The target was the PEP-CTERM protein-sorting domain-containing protein from Nostocales.

Target sequence: MLRSHIKWLIPAALAFGGFGLNVQSASAQATYDTYDFTANYKTSVQLQPFLPEQNIVRATITGESTDAPYGLTKFTSNTYGQTEARGDNTFTRFNSDPSTFGIQGEVLGDIYYGDGPNQLFGLANDSAEINPNEGTIKGGGTITITGGTGIFQNTTGKIDFTQEDRLGPPGAPTTDGNAILKFSLKTPRAVPEPTATTALVGVGVLGAGVLLRKHRRKAASN

Starting minibinder sequence: MTNKEIAEKLLAELKEEVKDHPIYILIYDGLADQYKKFIDDGNDDEDELESIISKIEKLLKKLRSS

Here is the predicted structure of the unmutated complex.
Amino acid sequence: MLRSHIKWLIPAALAFGGFGLNVQSASAQATYDTYDFTANYKTSVQLQPFLPEQNIVRATITGESTDAPYGLTKFTSNTYGQTEARGDNTFTRFNSDPSTFGIQGEVLGDIYYGDGPNQLFGLANDSAEINPNEGTIKGGGTITITGGTGIFQNTTGKIDFTQEDRLGPPGAPTTDGNAILKFSLKTPRAVPEPTATTALVGVGVLGAGVLLRKHRRKAASN
Amino acid sequence: MTNKEIAEKLLAELKEEVKDHPIYILIYDGLADQYKKFIDDGNDDEDELESIISKIEKLLKKLRSS
């Protein structure tokens, strides 16, 4: 029900036809839908070495939510991370783009999804601080939305998030926690393509115009 | 043993303790980088070096006590 672009078609058709053509879309006048919401995810973080001589790791985070709207109940985030000491703590910067750290590799990314048709894609720029004395990891940052599927086709915007994890015992395969994600999204409404009827009328008008021009040219040349 | 020799020995021990836990490898990398910067800068402040050693020892103690 995202488009009802009847207004501009009906004036054209109605000027000629008394139109019960209701080409007006109630939504035709809006250029964007906006989606602003907050959701909570339970997270699991797995790190692996990538370029240890440069203190670069890969990070994979998975998340699951029971309160995320629009079917965005899961996510997977893949980033590169670079670590430095910060007093008694460890600070790591994360980014989807390896050029941020002066290294070569593929640009990674985030996917937000679930059981339905809706997905979001993004690029992460975030950080975390490990406090080994408290056994905590606190972080956050921004995911820049680069697109999506379903209702989020061609979506832009961002997610701002915070995350808090507990540092697991030695040998634990993941570090588990919770993240609060604040979505600020803009999804362009599809420009009304000529509907099948509008495209057929447009083709018919163009075709009729071509035929009429051919007829006029033929008549003139005769 | 000099404090530099102590720090290097402790970093090797810490590397072994964390080798199978990637999150703790991150912590090791940070401490190793801090020591490397201390050496590369030509720093001879023994109090600062003892502070680095203390951080490594504290983490080793926590890992070995869990």

All structures and outcomes here were predicted by computation, and none was measured.

## Design 1: Gln34Ala

With Gln34Ala applied, predicted binding to the target was greatly enhanced. In the binder's second helix, Gln34 had rested against target Ala85, which alanine only grazed. Next door, binder Asp33 gained packing against target Glu84 and a hydrogen bond to the Ala85 backbone, although binder His21 lost contact with target Gly171. The smaller side chain probably let the helix settle against this strand. This design became the parent.

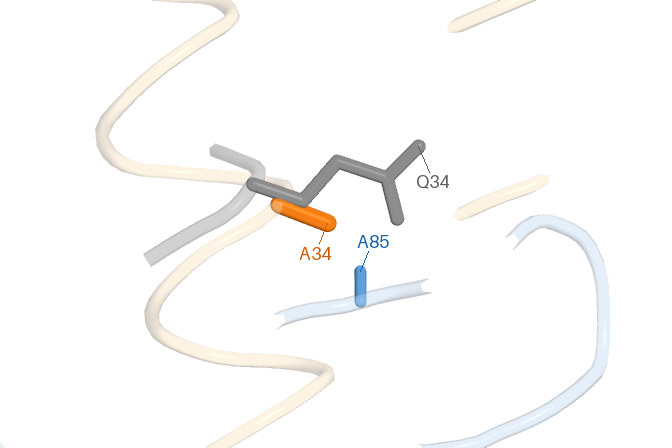
Gln34Ala beside target Ala85, with the old side chain in gray, the new one in orange and the target in blue. These views use one predicted model apiece and draw its polar contacts as dashes; the text counts only contacts that most of the models share.

## Design 2: Lys58Arg + Leu63Ala

For the binder in complex with the target, Lys58Arg + Leu63Ala was predicted to reduce affinity sharply. In the parent's third helix, Lys58 hydrogen-bonded to target Asn133 and Leu63 lay against target Pro170. The variant could not be placed reliably, so its contacts offered no explanation, and the parent was kept.

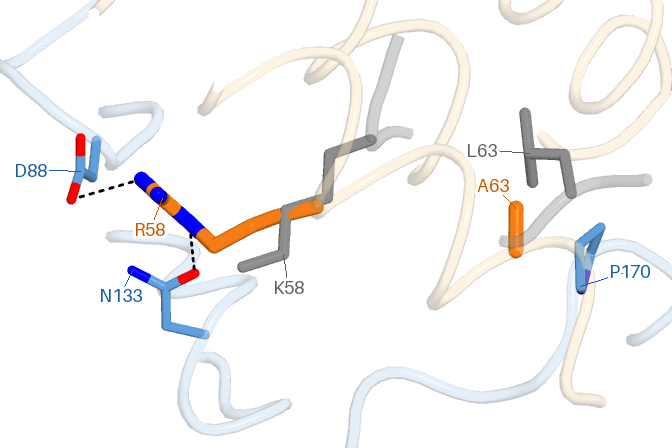
Lys58Arg + Leu63Ala with target Asp88, Asn133 and Pro170.

## Design 3: Leu26Gln + Ile27Leu

The binder with Leu26Gln + Ile27Leu was predicted to outbind the parent. In the second helix, Gln26 kept leucine's packing against target Leu47 and Ile130, lost Val57, and hydrogen-bonded to Thr92, whose hydroxyl may favor a polar partner. Binder Leu27 stayed on target Ile130 and traded Leu167 for Pro132, while binder Ile23 shifted toward target Gly168, Ala172 and Thr174. Neither change was tested alone, and both were carried forward.

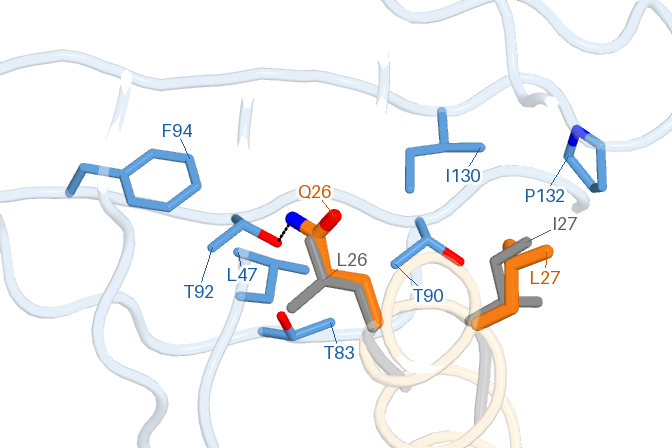
Leu26Gln + Ile27Leu among target Leu47, Thr92, Ile130 and Pro132.

## Design 4: Asp33His + Lys62Val

For Asp33His + Lys62Val, binding was expected to fall steeply. The parent's Asp33 had held the target strand at Glu84 and Ala85, and its Lys62 had leaned on target Pro170. No dependable binding arrangement emerged, leaving it unclear which site suffered. Neither change was kept.

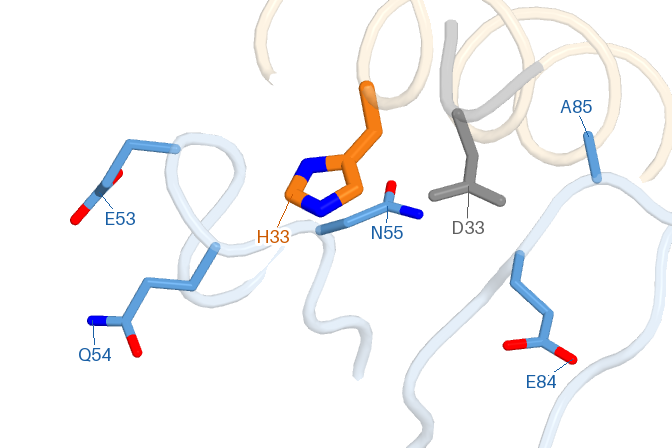
Asp33His near target Asn55, Glu84 and Ala85.

## Design 5: Pro22Arg + Tyr24Gln

Summary for Pro22Arg + Tyr24Gln: a large predicted setback. In the binder loop before the second helix, Pro22 had touched the target only lightly, while Tyr24 packed against target Pro170 and hydrogen-bonded to the Gly168 backbone. The variant's position on the target was uncertain. Losing proline's rigidity or tyrosine's ring could have been responsible, and the parent stood.

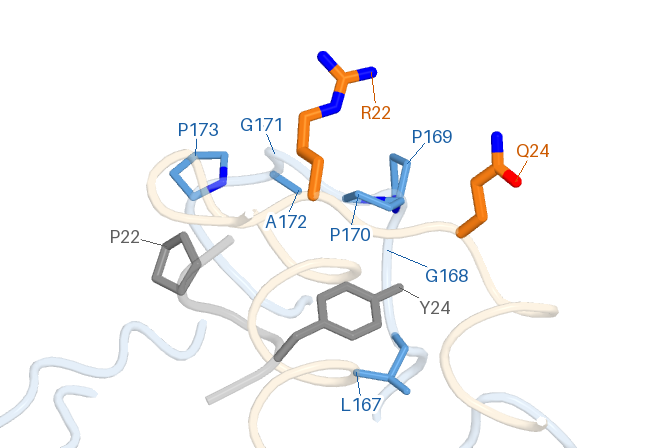
Pro22Arg + Tyr24Gln, laid onto the parent's pose, beside target Leu167 through Pro173.

## Design 6: Asp20Asn + Ile23Asn

With Asp20Asn + Ile23Asn applied, modelled binding was enhanced. Binder position 20, in the first helix, only brushed target Gly171 before and after. Binder Ile23 had packed against target Gly168, Ala172, Thr174 and Thr175. Asn23 kept Ala172 and hydrogen-bonded to the backbone of target Leu167, Pro169 and Gly171, and binder His21 regained its Gly171 contact. A short amide plausibly suited this loop's exposed backbone, though the changes were not separated here. Both entered the parent.

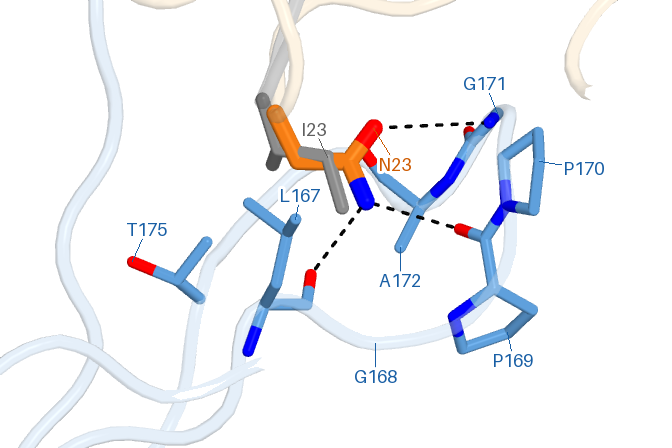
Ile23Asn against the target loop from Leu167 to Ala172.

## Design 7: Tyr24Ile + Asp29Leu

In the modelled complex, Tyr24Ile + Asp29Leu was a strongly affinity-reducing pair. Binder Tyr24 had covered target Leu167 and Pro170 and bonded to the Gly168 backbone, whereas Ile24 made no lasting contact. Binder Leu29 met target Asn55 and Thr83 just as aspartate had. That pointed to position 24, where a short, branched side chain probably could not reach the loop. The pair was dropped.

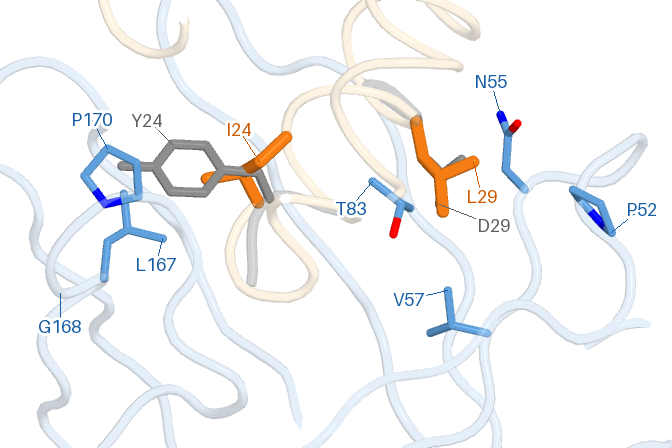
Tyr24Ile + Asp29Leu with target Asn55, Thr83, Leu167, Gly168 and Pro170.

## Design 8: Asn23Gln + Gln26Met

The binder with Asn23Gln + Gln26Met was predicted to underperform the parent. Gln23 exchanged asparagine's backbone partners for target Gly168, Ala172 and Thr174, and also bonded to Thr175. Binder Met26 added packing against target Phe94 but gave up the hydrogen bond to Thr92. Either shift could have cost affinity, and neither change was retained.

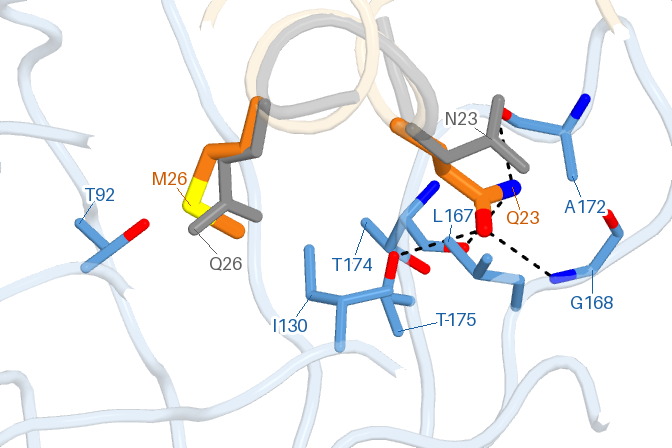
Asn23Gln + Gln26Met with target Thr92, Ile130, Gly168, Ala172 and Thr174.

## Design 9: Asp33Glu

For Asp33Glu, binding was expected to hold. The longer acid preserved the packing against target Glu84 and the bond to the Ala85 backbone, suggesting some tolerance for length. Binder Leu27 picked up target Thr90 and binder Lys55 bonded to the target Gly87 backbone, without evident benefit. The parent kept Asp33.

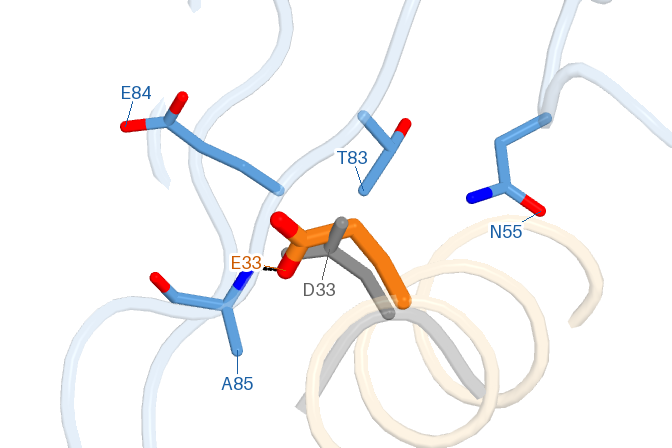
Asp33Glu beside target Thr83, Glu84 and Ala85.

## Design 10: Leu27Ile + Asp29Phe

Summary for Leu27Ile + Asp29Phe: neutral in the prediction. Binder Ile27 added target Leu167 to its contacts, and Phe29 spread beyond target Asn55 and Thr83 onto Pro52, Ile56 and Val57. Meanwhile, binder Tyr24 lost its bond to target Gly168. The extra packing may have been offset or simply worth little, and the parent was unchanged.

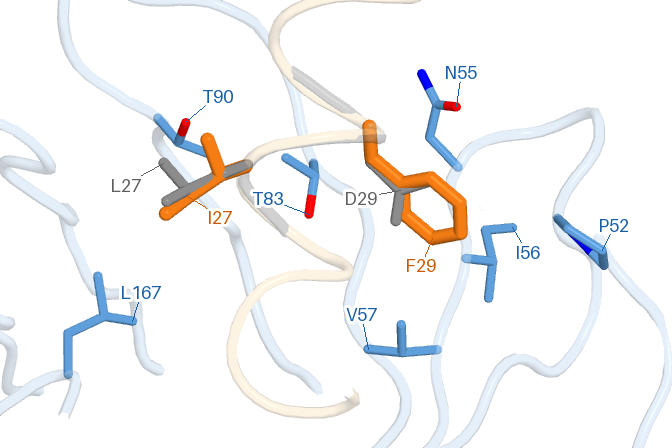
Leu27Ile + Asp29Phe with target Pro52, Asn55, Ile56, Val57, Thr83 and Leu167.

## Design 11: Asn20His + Ser66Gln

With Asn20His + Ser66Gln applied, predicted binding was maintained. Binder His20 skimmed target Gly171 as asparagine had. At the binder's C-terminus, Ser66 had rested on target Pro170, which glutamine scarcely reached. Both positions seemed peripheral, and neither change was adopted.

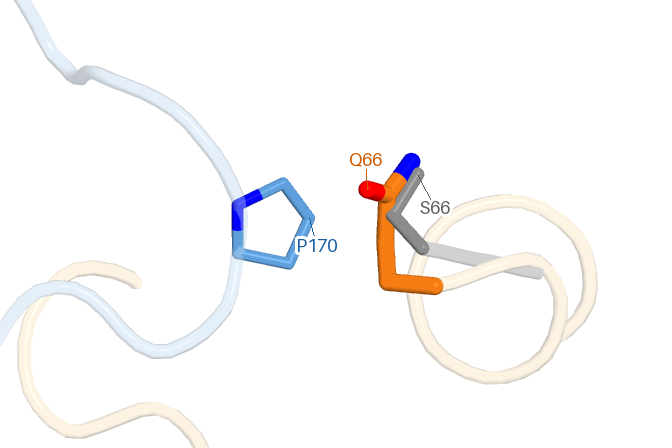
Ser66Gln beside target Pro170.

## Design 12: Tyr24Trp + Lys55His

For the binder on its target, Tyr24Trp + Lys55His greatly lowered computed affinity. Trp24 kept tyrosine's contacts and added target Pro169. In the third helix, Lys55 had formed a salt bridge with target Asp88, which His55 met through packing and a hydrogen bond. Losing the charge pair or accommodating a bulkier ring may have hurt, but the contacts did not explain so large a drop. The parent stayed.

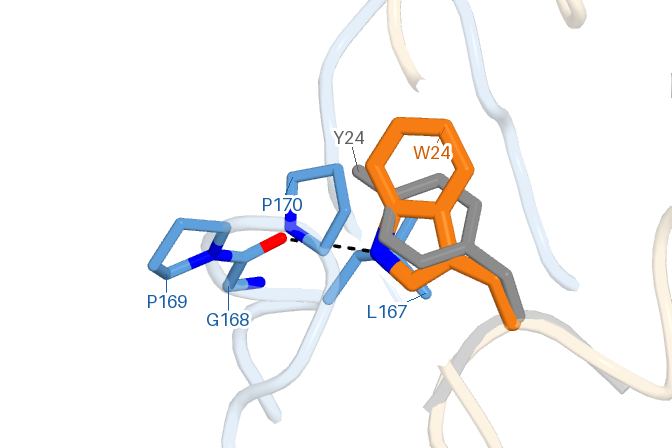
Tyr24Trp against target Leu167, Gly168, Pro169 and Pro170.

## Design 13: Asp33Tyr + Leu63Ala

The binder with Asp33Tyr + Leu63Ala was predicted to bind less well than the parent. Tyr33 packed along target Glu84 and Ala85 and bonded to Glu84, but lacked aspartate's bond to the Ala85 backbone. Binder Ala63 nearly lost touch with target Pro170, and binder Tyr24 lost its bond to target Gly168. With both patches disturbed, the cause stayed open, and the pair was set aside.

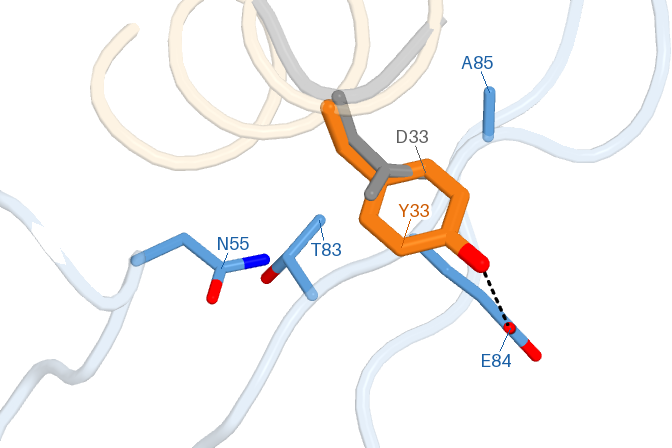
Asp33Tyr near target Thr83, Glu84 and Ala85.

## Design 14: Asn23Gln

For Asn23Gln, binding was expected to fall. The amide again left the backbone of target Leu167, Pro169 and Gly171 for Gly168, Ala172, Thr174 and Thr175, and binder His21 came off target Gly171. This isolated change suggested that one extra methylene carried the amide past its best position, despite the new contacts. Asn23 remained.

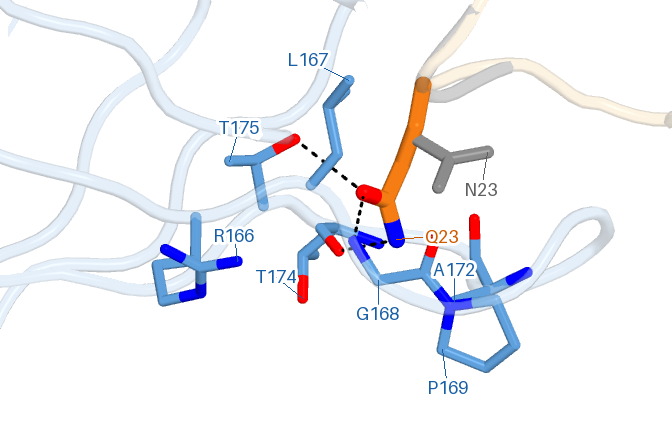
Asn23Gln with target Leu167, Gly168, Pro169, Ala172, Thr174 and Thr175.

## Design 15: Asn23Arg + Lys58Gln

Summary for Asn23Arg + Lys58Gln: a predicted setback. Binder Arg23 abandoned asparagine's backbone bonds, lying against target Val45, Leu47, Thr174 and Thr175 and bonding to Thr175. Binder Gln58 lost what had become a faint contact with target Asn133. Position 23 therefore seemed the likelier cause, and neither change went forward.

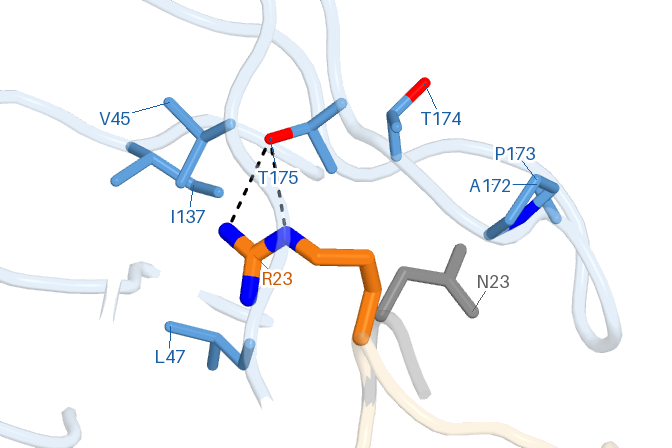
Asn23Arg among target Val45, Leu47, Thr174 and Thr175.

## Design 16: Asn23Met + Gly30Tyr

With Asn23Met + Gly30Tyr applied, predicted binding was greatly reduced, and no trustworthy complex was obtained. Methionine had no amide to replace that of Asn23. Binder Gly30 had sat close to target Thr83, Glu84, Ala85 and Thr90, so a tyrosine ring may have wedged the second helix away from these strands. The parent was retained.

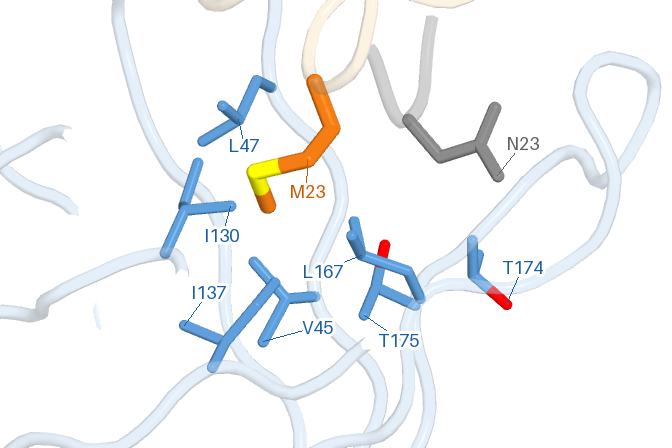
Asn23Met near target Val45, Leu47, Leu167, Thr174 and Thr175.

## Design 17: Asp29Gly

In the predicted complex, Asp29Gly was an affinity-neutral change. Aspartate's packing against target Asn55 and Thr83 gave way to a hydrogen bond from the binder's backbone to Asn55. The side chain appeared dispensable, though the parent kept it.

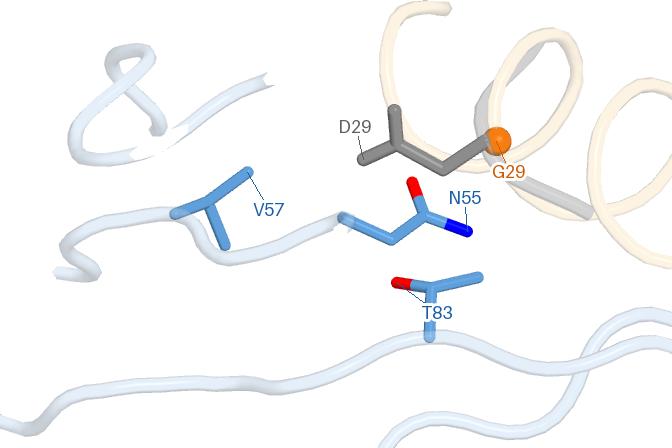
Asp29Gly beside target Asn55, Val57 and Thr83.

## Design 18: Asn23Met + Ala34Phe

The binder with Asn23Met + Ala34Phe fell short of the parent in predicted binding. Met23 replaced the backbone bonds with packing against target Val45, Leu47 and Pro173 through Thr175, and binder His21 lost target Gly171. Binder Phe34 pressed on target Ala85, restoring bulk where trimming had helped. Both changes may have contributed, and neither was kept.

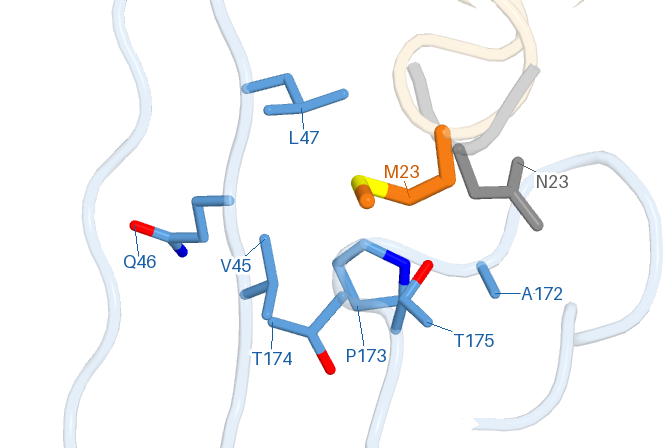
Asn23Met with target Val45, Leu47, Pro173, Thr174 and Thr175.

## The final design and the target's preferences

Design 6 was the best overall, with far better predicted binding than the start. It carried Asp20Asn + Ile23Asn + Leu26Gln + Ile27Leu + Gln34Ala.

Final sequence: MTNKEIAEKLLAELKEEVKNHPNYIQLYDGLADAYKKFIDDGNDDEDELESIISKIEKLLKKLRSS

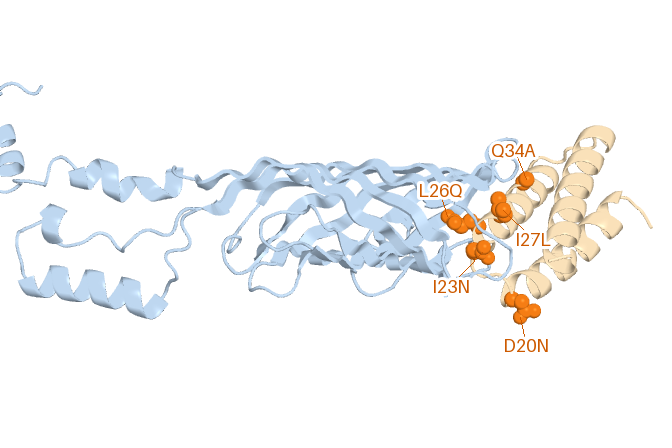
The whole final complex, with the target in pale blue, the binder in pale orange and side chains that differ from the start as orange spheres.

Against the target loop from Leu167 to Ala172, the predictions favored a short amide at binder position 23, bonding to the backbone, and tyrosine at 24, covering target Leu167 and Pro170. Binder His21, Lys62 and Leu63 also gathered around that proline.

Along the target's strands, they favored a small residue at binder position 34 and an acid of either length at 33. Binder Gln26 and Leu27 did well together, supplying a polar partner for target Thr92 and a nonpolar one for Ile130. The favored design also paired binder Lys15, Lys37 and Lys55 with target Glu53, Glu84 and Asp88, although these salt bridges were never tested alone. Binder positions 20, 29 and 66 appeared tolerant.

The predictions disfavored longer or nonpolar side chains at binder position 23 and bulk at 34. On the evidence of paired changes only, they also argued against replacing Tyr24, putting a large ring at Gly30 or trimming Leu63.